# Fitting a nanobody to a TusA family sulfurtransferase

The binder, a nanobody, covers a mostly helical surface of its target, a sulfurtransferase of the TusA family. Methionine, valine, tryptophan and a loop proline make part of this surface hydrophobic, while glutamates and an aspartate form an acidic stretch.

Target sequence: MSDTRLEADVTVNAIGSSCPGPMMDLVGKAKDVDPGTVIRLQSSNEETEPDVSEWASESGNELVDVVDRGDHWDLYVRIDD

Starting binder: QLQLVESGGGLVQAGGSLRLSCTASGSTHAMGWFRQGPGKEREFVAYIRWSSGRTYYADSVKGRFTISRDNAKNTLYLQMNSLKSEDTAVYYCAAFRWSAYEFEPVWGKGTRVTVSS

Here is the predicted structure of the unmutated complex.
Amino acid sequence: MSDTRLEADVTVNAIGSSCPGPMMDLVGKAKDVDPGTVIRLQSSNEETEPDVSEWASESGNELVDVVDRGDHWDLYVRIDD
Amino acid sequence: QLQLVESGGGLVQAGGSLRLSCTASGSTHAMGWFRQGPGKEREFVAYIRWSSGRTYYADSVKGRFTISRDNAKNTLYLQMNSLKSEDTAVYYCAAFRWSAYEFEPVWGKGTRVTVSS
């Protein structure tokens, strides 16, 4: 779906970070944004999706989509209130 | 406060084995091992998701080190086989807890591993 319109309000670049760096960066950004914000988390770490999924489930936030960009993943996370 | 108690470090010849242990005083989302060699920055070694047991390793230790846990004892292990002089470091246990708005890393005091030639 090359015309998928995934829009993010803010991007967090954690490419190259080892576990659990991408998770740390995501939670830190989530603290600083308004409800309804969509964060694009960029990670090259294979553990990031399961970490984010569990966190979202427990926190009431939503992992909306995961897009494989070849050399990293884009994880789209909506922050609830 | 979550507390971590490490053990198992020591002096070992190259090619040998050691097993590190780390007991947590409470629940965690994930735990891991990091190490700091002489004159180097602290580096990632291995990570385990506590509930699922899913693991991840640094490339430098894959096939030689095994991370595991015992849920009943809140204890993390690192089995280190085929040790090399490059593995000489202080090894730190780390625990990670998070919520919607807080990421809480907790670090052990470290245990020294020396690999002699």

All structures and binding outcomes here are computational estimates, and none has been measured. Numbering runs sequentially along each chain, with no antibody scheme, and residues belong to the binder unless marked as the target's. Each variant is made from and compared with the parent, the best design so far. Its mutations carry forward only if it becomes the new parent.

## Variant 1

Do tyrosine in place of Phe96, threonine in place of Ser99 and tyrosine in place of Pro105 disrupt association with the target?

Prediction: Yes, modelled association weakens. Position 96 still rests against target Pro20, position 99 keeps its backbone hydrogen bond to target Trp55, and Tyr105 only grazes target Met24. These nearly unchanged contacts do not explain the loss.

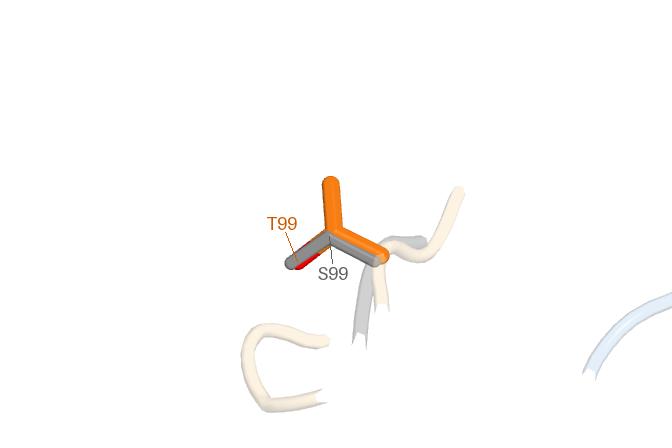
Threonine (orange) in place of Ser99 (gray), with no target residue (blue in other close-ups) near enough to draw. Only one of the repeated predictions is pictured each time, with dashes for its possible hydrogen bonds; the text follows the consensus of the predictions, so the two can differ.

## Variant 2

What affinity change is expected from serine in place of both Thr55 and Trp98, with tyrosine in place of Phe103?

Prediction: A large decrease, with no reliable placement on the target. In the parent, Trp98 lies against target Met23 and Trp55, and Phe103 against target Pro20, Met23, Met24 and Val27. Disturbing this hydrophobic cluster probably matters more than changing Thr55, which only brushes target Glu47.

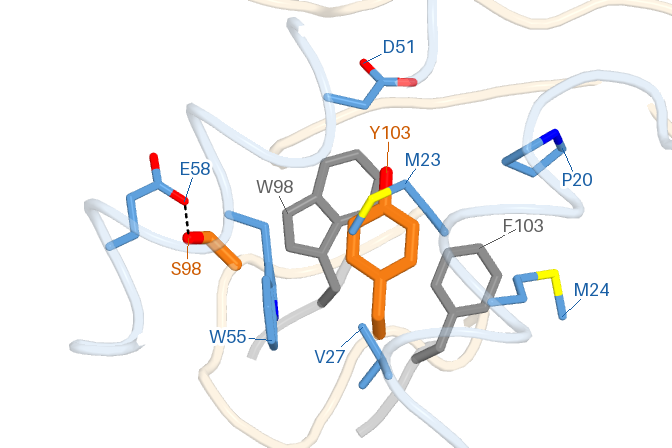
Mutations to Ser98 and Tyr103, with target Met23, Met24, Val27 and Trp55.

## Variant 3

With tyrosine in place of both His29 and Phe96, and lysine in place of Tyr56, does the variant bind less well than the parent?

Prediction: Yes, far less well, and its computed position is uncertain. It gives up the histidine that hydrogen-bonds to target Glu58 and the Tyr56 ring that meets target Cys19 and Glu47. A positive lysine near the acidic stretch apparently cannot compensate.

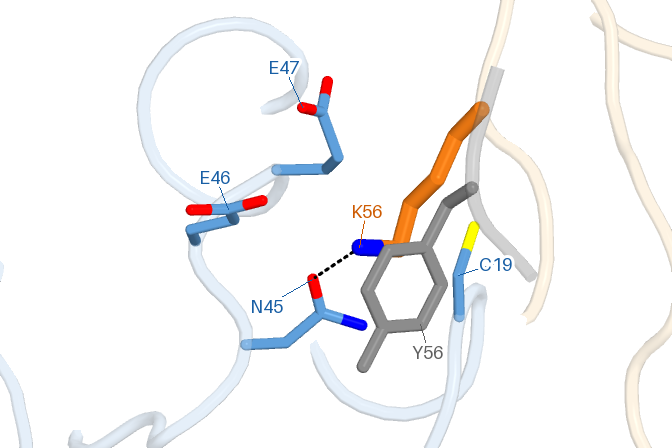
Lysine in place of Tyr56, with target Cys19, Glu46 and Glu47.

## Variant 4

What is the likely effect of threonine in place of Arg54, tyrosine in place of Trp98 and leucine in place of Tyr101?

Prediction: Likely a large loss in binding, with no convincing complex. In the parent, Arg54 leans on target Glu47 and Pro50, Trp98 meets target Met23 and Trp55, and Tyr101 skims target Val27 and Lys31. All three side chains shrink, and their effects cannot be separated.

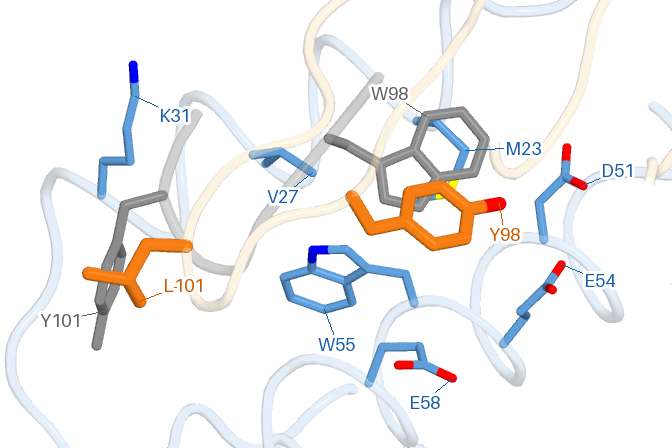
Mutations to Tyr98 and Leu101, with target Met23, Val27, Lys31 and Trp55.

## Variant 5

Should arginine in place of Ala30, with tyrosine in place of Phe96, be avoided?

Prediction: Not necessarily; the pair is computed to be neutral. Unlike alanine, Arg30 reaches target Cys19 and forms a salt bridge with target Asp51, while His29 and Ser51 gain contacts with target Glu54. However, Tyr47 loses target Pro20 and its hydrogen bond to target Asp51, and Tyr56 loses target Cys19. Gains and losses plausibly cancel.

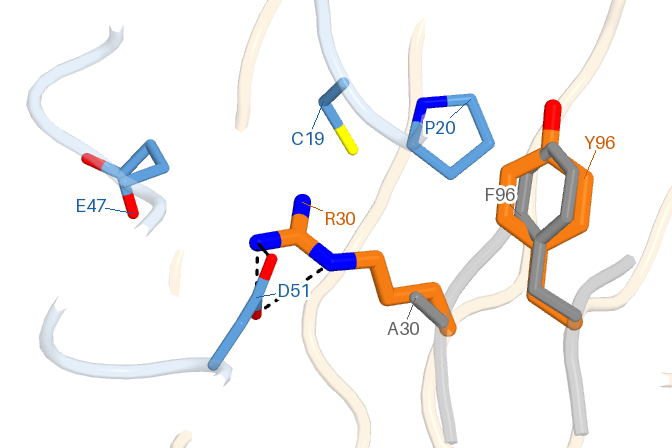
Mutations to Arg30 and Tyr96, with target Cys19, Pro20 and Asp51.

## Variant 6

Do asparagine in place of Tyr56 and tyrosine in place of Trp98 disrupt association?

Prediction: Yes, modelled association suffers, and the bound arrangement is unclear. Asparagine offers no ring to target Cys19 and Glu47, and tyrosine offers target Met23 and Trp55 less surface than tryptophan does. Either could be responsible.

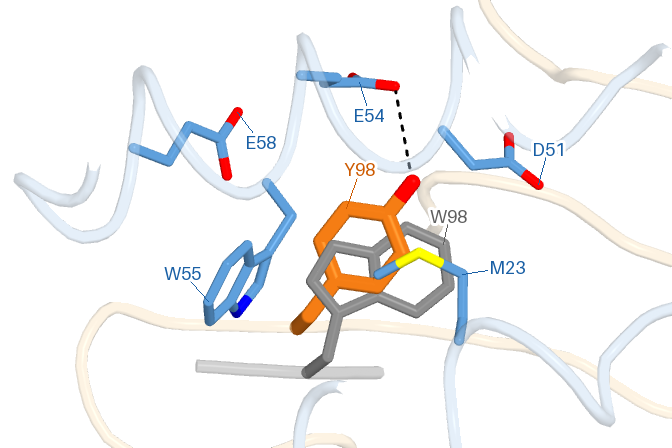
Tyrosine in place of Trp98, with target Met23 and Trp55.

## Variant 7

What affinity change is expected from valine in place of Thr28 and tyrosine in place of Phe96?

Prediction: None to speak of. Position 28 has no lasting target contact either way. The ring at 96 shifts from target Pro20 to target Met24, which Trp98 now also touches. As in variant 5, an added hydroxyl at 96 seems tolerated.

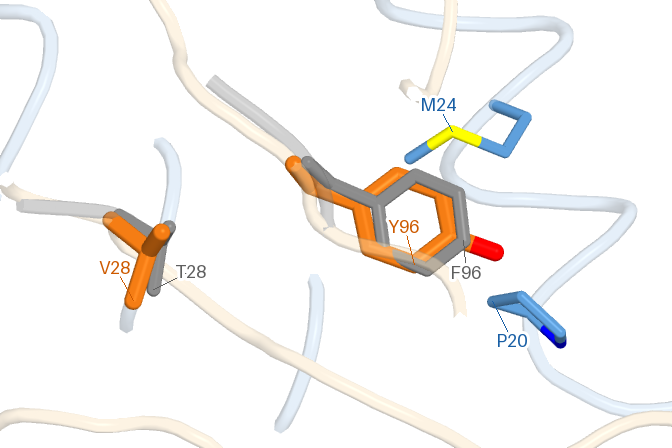
Mutations to Val28 and Tyr96, with target Pro20 and Met24 and the parent overlaid on the new pose.

## Variant 8

With serine in place of Tyr47, lysine in place of Arg49 and glycine in place of Phe96, does the variant bind less well?

Prediction: Yes, far less well, and no dependable complex is modelled. In the parent, both rings touch target Pro20, and Tyr47 also meets target Cys19 and hydrogen-bonds to target Asp51. Lysine preserves the charge that pairs Arg49 with target Asp51 and Glu54, so the missing rings are the likelier cause.

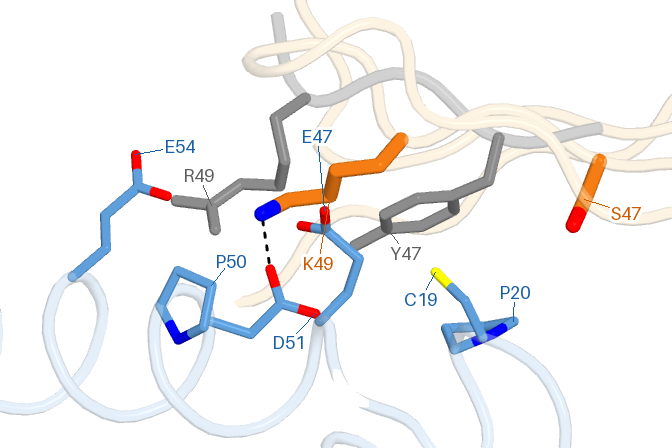
Mutations to Ser47 and Lys49, with target Cys19, Pro20, Asp51 and Glu54.

## Variant 9

What is the likely effect of tyrosine in place of Pro105?

Prediction: Likely a gain in binding, and this becomes the parent. Proline makes no consistent contact, whereas Tyr105 settles against target Met24, a favorable pairing of ring and methionine. Shifts elsewhere may contribute: Tyr47 gains target Glu47 and Arg49 gains target Pro50, although Tyr56 loses target Cys19. The loss in variant 1 thus seems to depend on its other mutations.

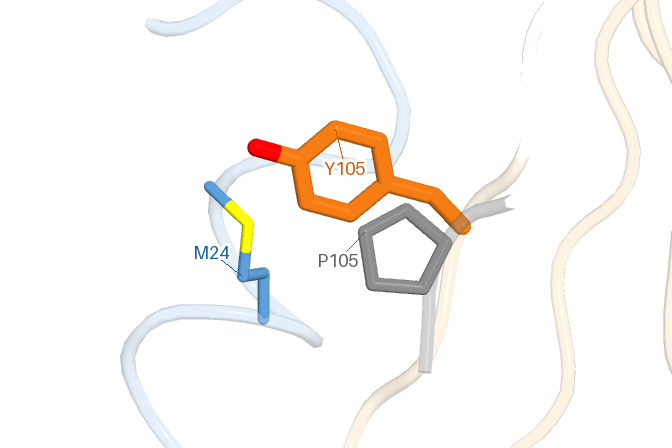
Tyrosine in place of Pro105, with target Met24.

## Variant 10

Should the combination of valine in place of Glu102, tyrosine in place of Phe103 and glutamate in place of Tyr105 be avoided?

Prediction: Yes, expected binding drops sharply. The ring at 103 loses target Met23, and Glu105 only grazes target Met24, while position 102 stays marginal to target Val27. Poorer coverage of the methionines is a plausible cause.

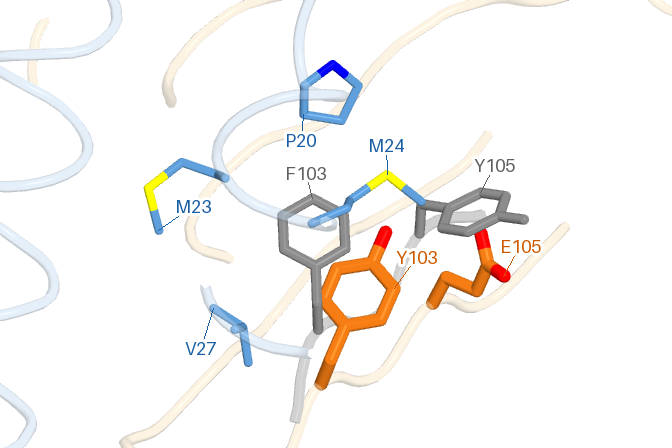
Mutations to Tyr103 and Glu105, with target Met23, Met24 and Val27.

## Variant 11

Do leucine in place of Tyr56, tyrosine in place of Phe103 and phenylalanine in place of Tyr105 disrupt association?

Prediction: Yes, computed association weakens. Tyr56 lies along target Glu46 and Glu47, but leucine scarcely reaches the former, and Tyr103 again misses target Met23. Phe105 covers target Pro20 and Met24, and Phe96 picks up both target methionines, which may soften the loss.

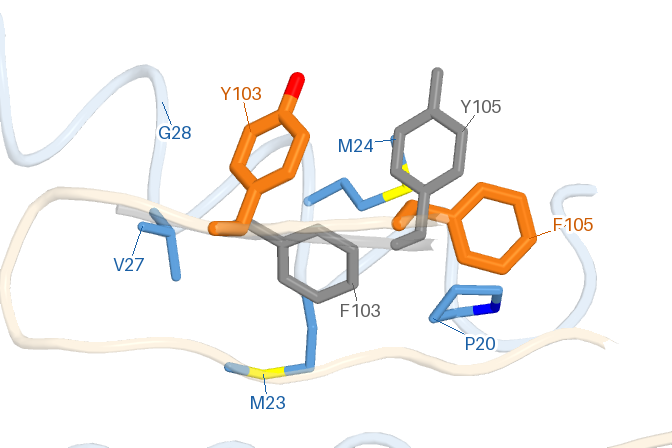
Mutations to Tyr103 and Phe105, with target Pro20, Met23, Met24 and Val27.

## Variant 12

What affinity change is expected from leucine in place of Tyr56 and aspartate in place of Trp98?

Prediction: A large decrease, with no trustworthy bound structure. Aspartate removes the broad ring from target Met23 and Trp55 and brings negative charge to an acidic helix. That mismatch probably adds to any cost of losing Tyr56.

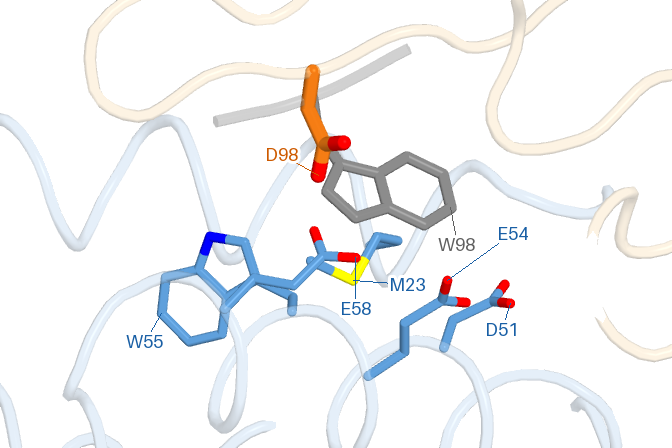
Aspartate in place of Trp98, overlaid on the parent's pose, with target Met23, Asp51, Glu54 and Trp55.

## Variant 13

With only tyrosine in place of Phe103, does the variant bind less well than the parent?

Prediction: Yes, it is expected to bind far less well. The ring keeps target Met24 and Val27 but loses target Met23, while Tyr47 and Arg49 slip from target Glu47 and Pro50, respectively. One hydroxyl is enough, perhaps because this parent cannot accommodate a polar group on the hydrophobic patch.

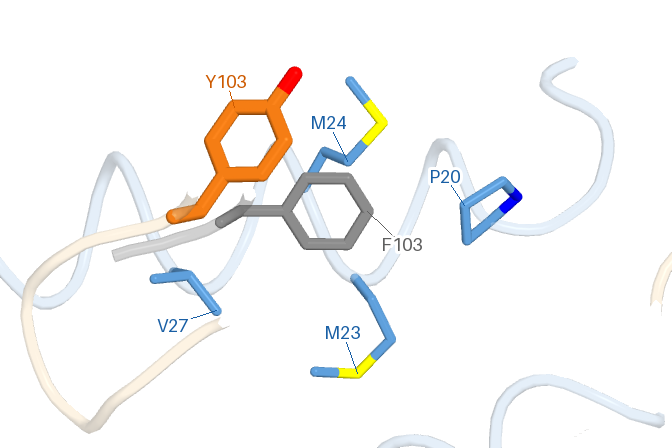
Tyrosine in place of Phe103, with target Met23, Met24 and Val27.

## Variant 14

What is the likely effect of valine in place of Glu102 and tyrosine in place of Phe103?

Prediction: Likely a large loss in binding. Tyr103 again lacks target Met23, Tyr101 leaves target Ala30, and position 102 still just brushes target Val27. Tyr103 alone gives a large loss in this parent, so little can be inferred about valine.

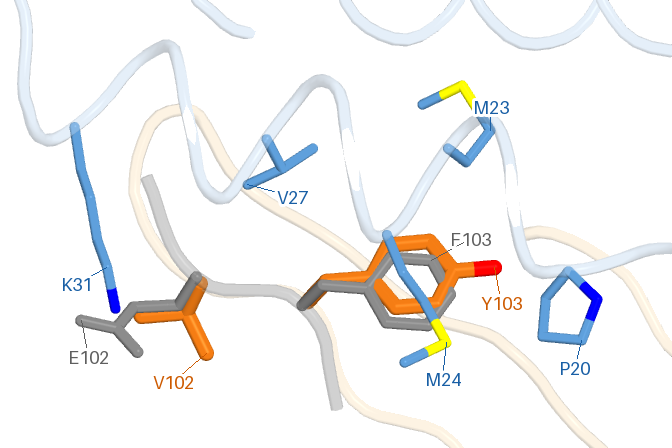
Mutations to Val102 and Tyr103, with target Met23, Val27 and Lys31.

## Variant 15

Should serine in place of Arg49, with tyrosine in place of Phe103, be avoided?

Prediction: No, the pair boosts modelled binding, and this becomes the parent. Serine gives up the salt bridges to target Asp51 and Glu54, yet Trp98 gains target Asp51 and Tyr103 holds target Met23 along with Met24 and Val27. Ser49 is the only difference from variant 13, so it accounts for the reversal. Removing the bulky arginine may let the rings seat better.

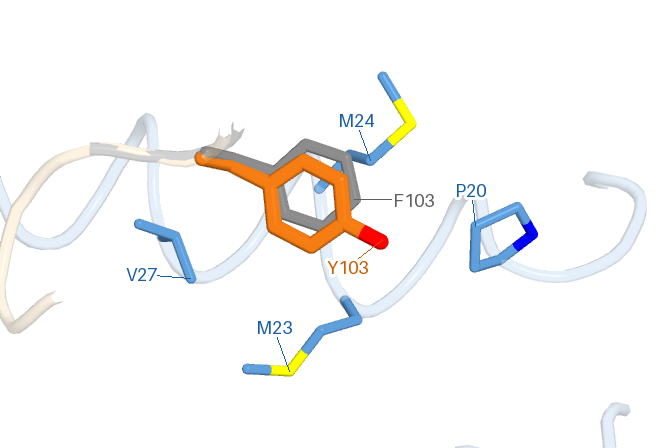
Tyrosine in place of Phe103, with target Pro20, Met23, Met24 and Val27.

## Variant 16

Does serine in place of Tyr101 disrupt association?

Prediction: Yes, severely, and the modelled binder has no settled position. In this parent, Tyr101 rests on target Ala30 and Lys31. Serine is presumably too short and polar to cover an alanine methyl and the hydrocarbon stem of a lysine.

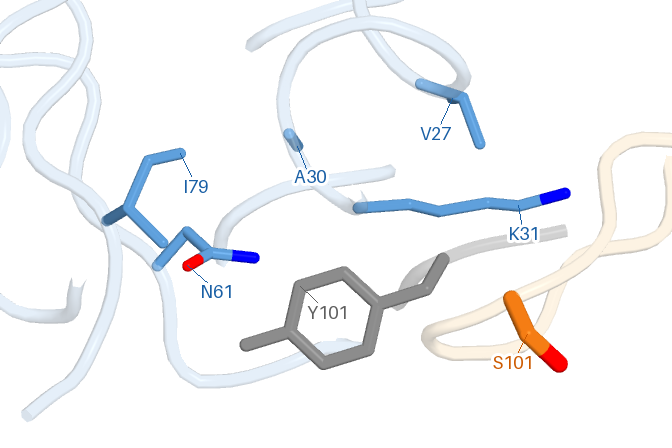
Serine in place of Tyr101, with target Val27, Ala30 and Lys31.

## Variant 17

What affinity change is expected from lysine in place of His29 and tyrosine in place of Trp98?

Prediction: A large decrease, with the binding geometry in doubt. The parent's His29 hydrogen-bonds to target Glu58, and Trp98 spans target Met23, Asp51, Glu54 and Trp55. Lysine suits the local charge, but either replacement may lack the shape these contacts need.

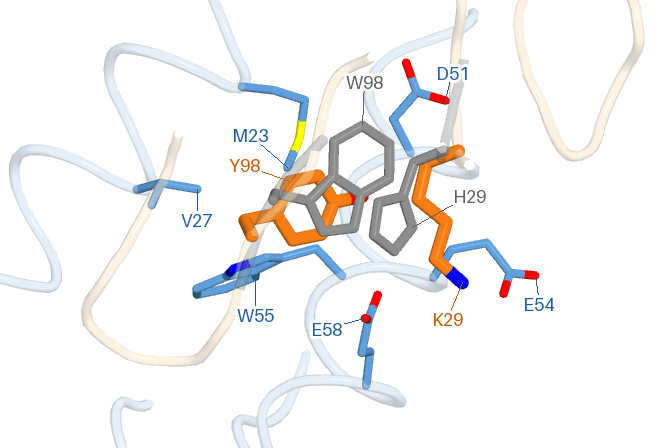
Mutations to Lys29 and Tyr98, with target Met23, Trp55 and Glu58.

## Variant 18

With asparagine in place of His29 and aspartate in place of Glu102, does the variant bind less well?

Prediction: Yes, computed binding is weaker. Asn29 loses the hydrogen bond to target Glu58, and Asp102 loses the salt bridge that Glu102 makes with target Lys31 in this parent. Both replacements are shorter and may simply lack the reach.

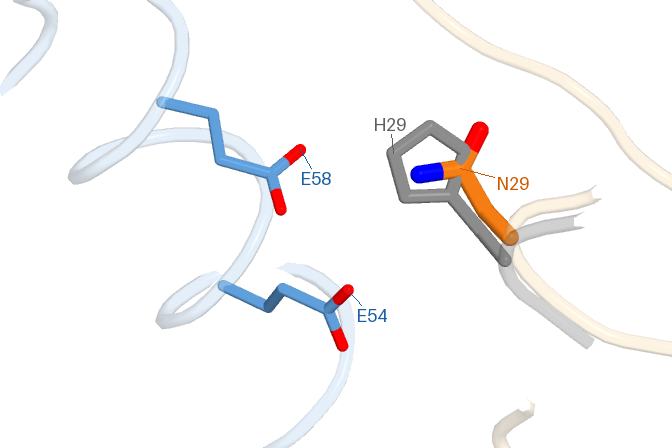
Asparagine in place of His29, with target Glu54 and Glu58.

## Variant 19

What is the likely effect of valine in place of Glu102, phenylalanine in place of Tyr103 and glutamate in place of Tyr105?

Prediction: Likely a gain in binding, and all three carry forward. The contacts do not explain it: Val102 loses the salt bridge to target Lys31, Glu105 only skims target Met24, and Phe103 touches the same residues as Tyr103. Removing the hydroxyl from a hydrophobic patch may outweigh those losses, as variant 13 suggests, but no mutation is isolated here.

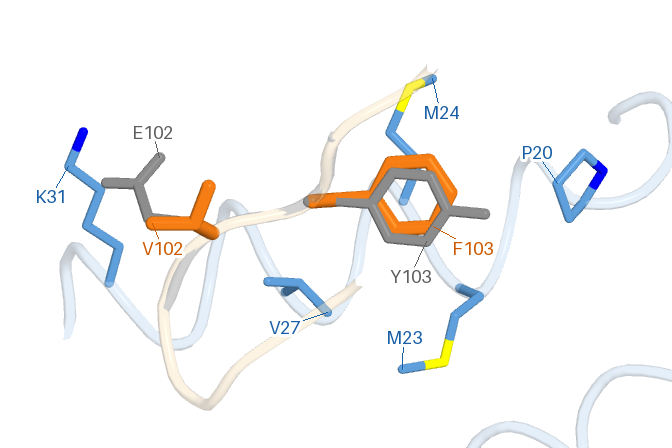
Mutations to Val102 and Phe103, with target Met23, Met24, Val27 and Lys31.

## What the target wants from a binder

Variant 19 is the best design, predicted to bind far better than the start. Its net mutations are serine in place of Arg49, valine in place of Glu102 and glutamate in place of Pro105.

Final binder: QLQLVESGGGLVQAGGSLRLSCTASGSTHAMGWFRQGPGKEREFVAYISWSSGRTYYADSVKGRFTISRDNAKNTLYLQMNSLKSEDTAVYYCAAFRWSAYVFEEVWGKGTRVTVSS

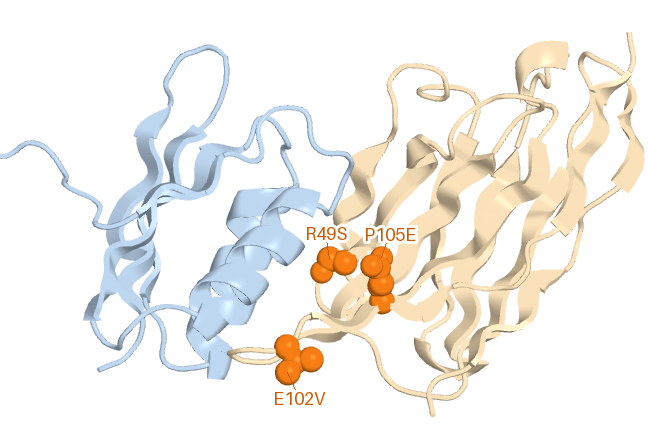
The final complex, with the target pale blue, the binder pale orange and side chains that differ from the start as orange spheres.

The predictions favor aromatic coverage of the hydrophobic surface: Phe103 on target Met23, Met24 and Val27, Tyr101 on target Ala30 and Lys31, and Trp98 on target Met23 and Trp55. Single mutations support the first two. Every variant lacking Trp98 fares worse, though each carries other mutations too.

Around this core, the favored design keeps rings at Phe44, Tyr47 and Phe96 against the target's Cys19 and Pro20 loop, and Tyr56 along target Glu46 and Glu47. It meets the acidic helix with hydrogen bonds: Tyr47 to target Asp51, Ser51 to target Glu54, His29 to target Glu58, and the Ser99 backbone to target Trp55. At position 49, small serine is favored over salt-bridging arginine, at least alongside Tyr103. Positions 102 and 105 appear more flexible: Tyr105 improves on proline, yet the best design does without it.

The predictions argue against shrinking the central rings, pairing Tyr103 with Arg49, and assuming that an extra salt bridge will strengthen binding on this acidic surface.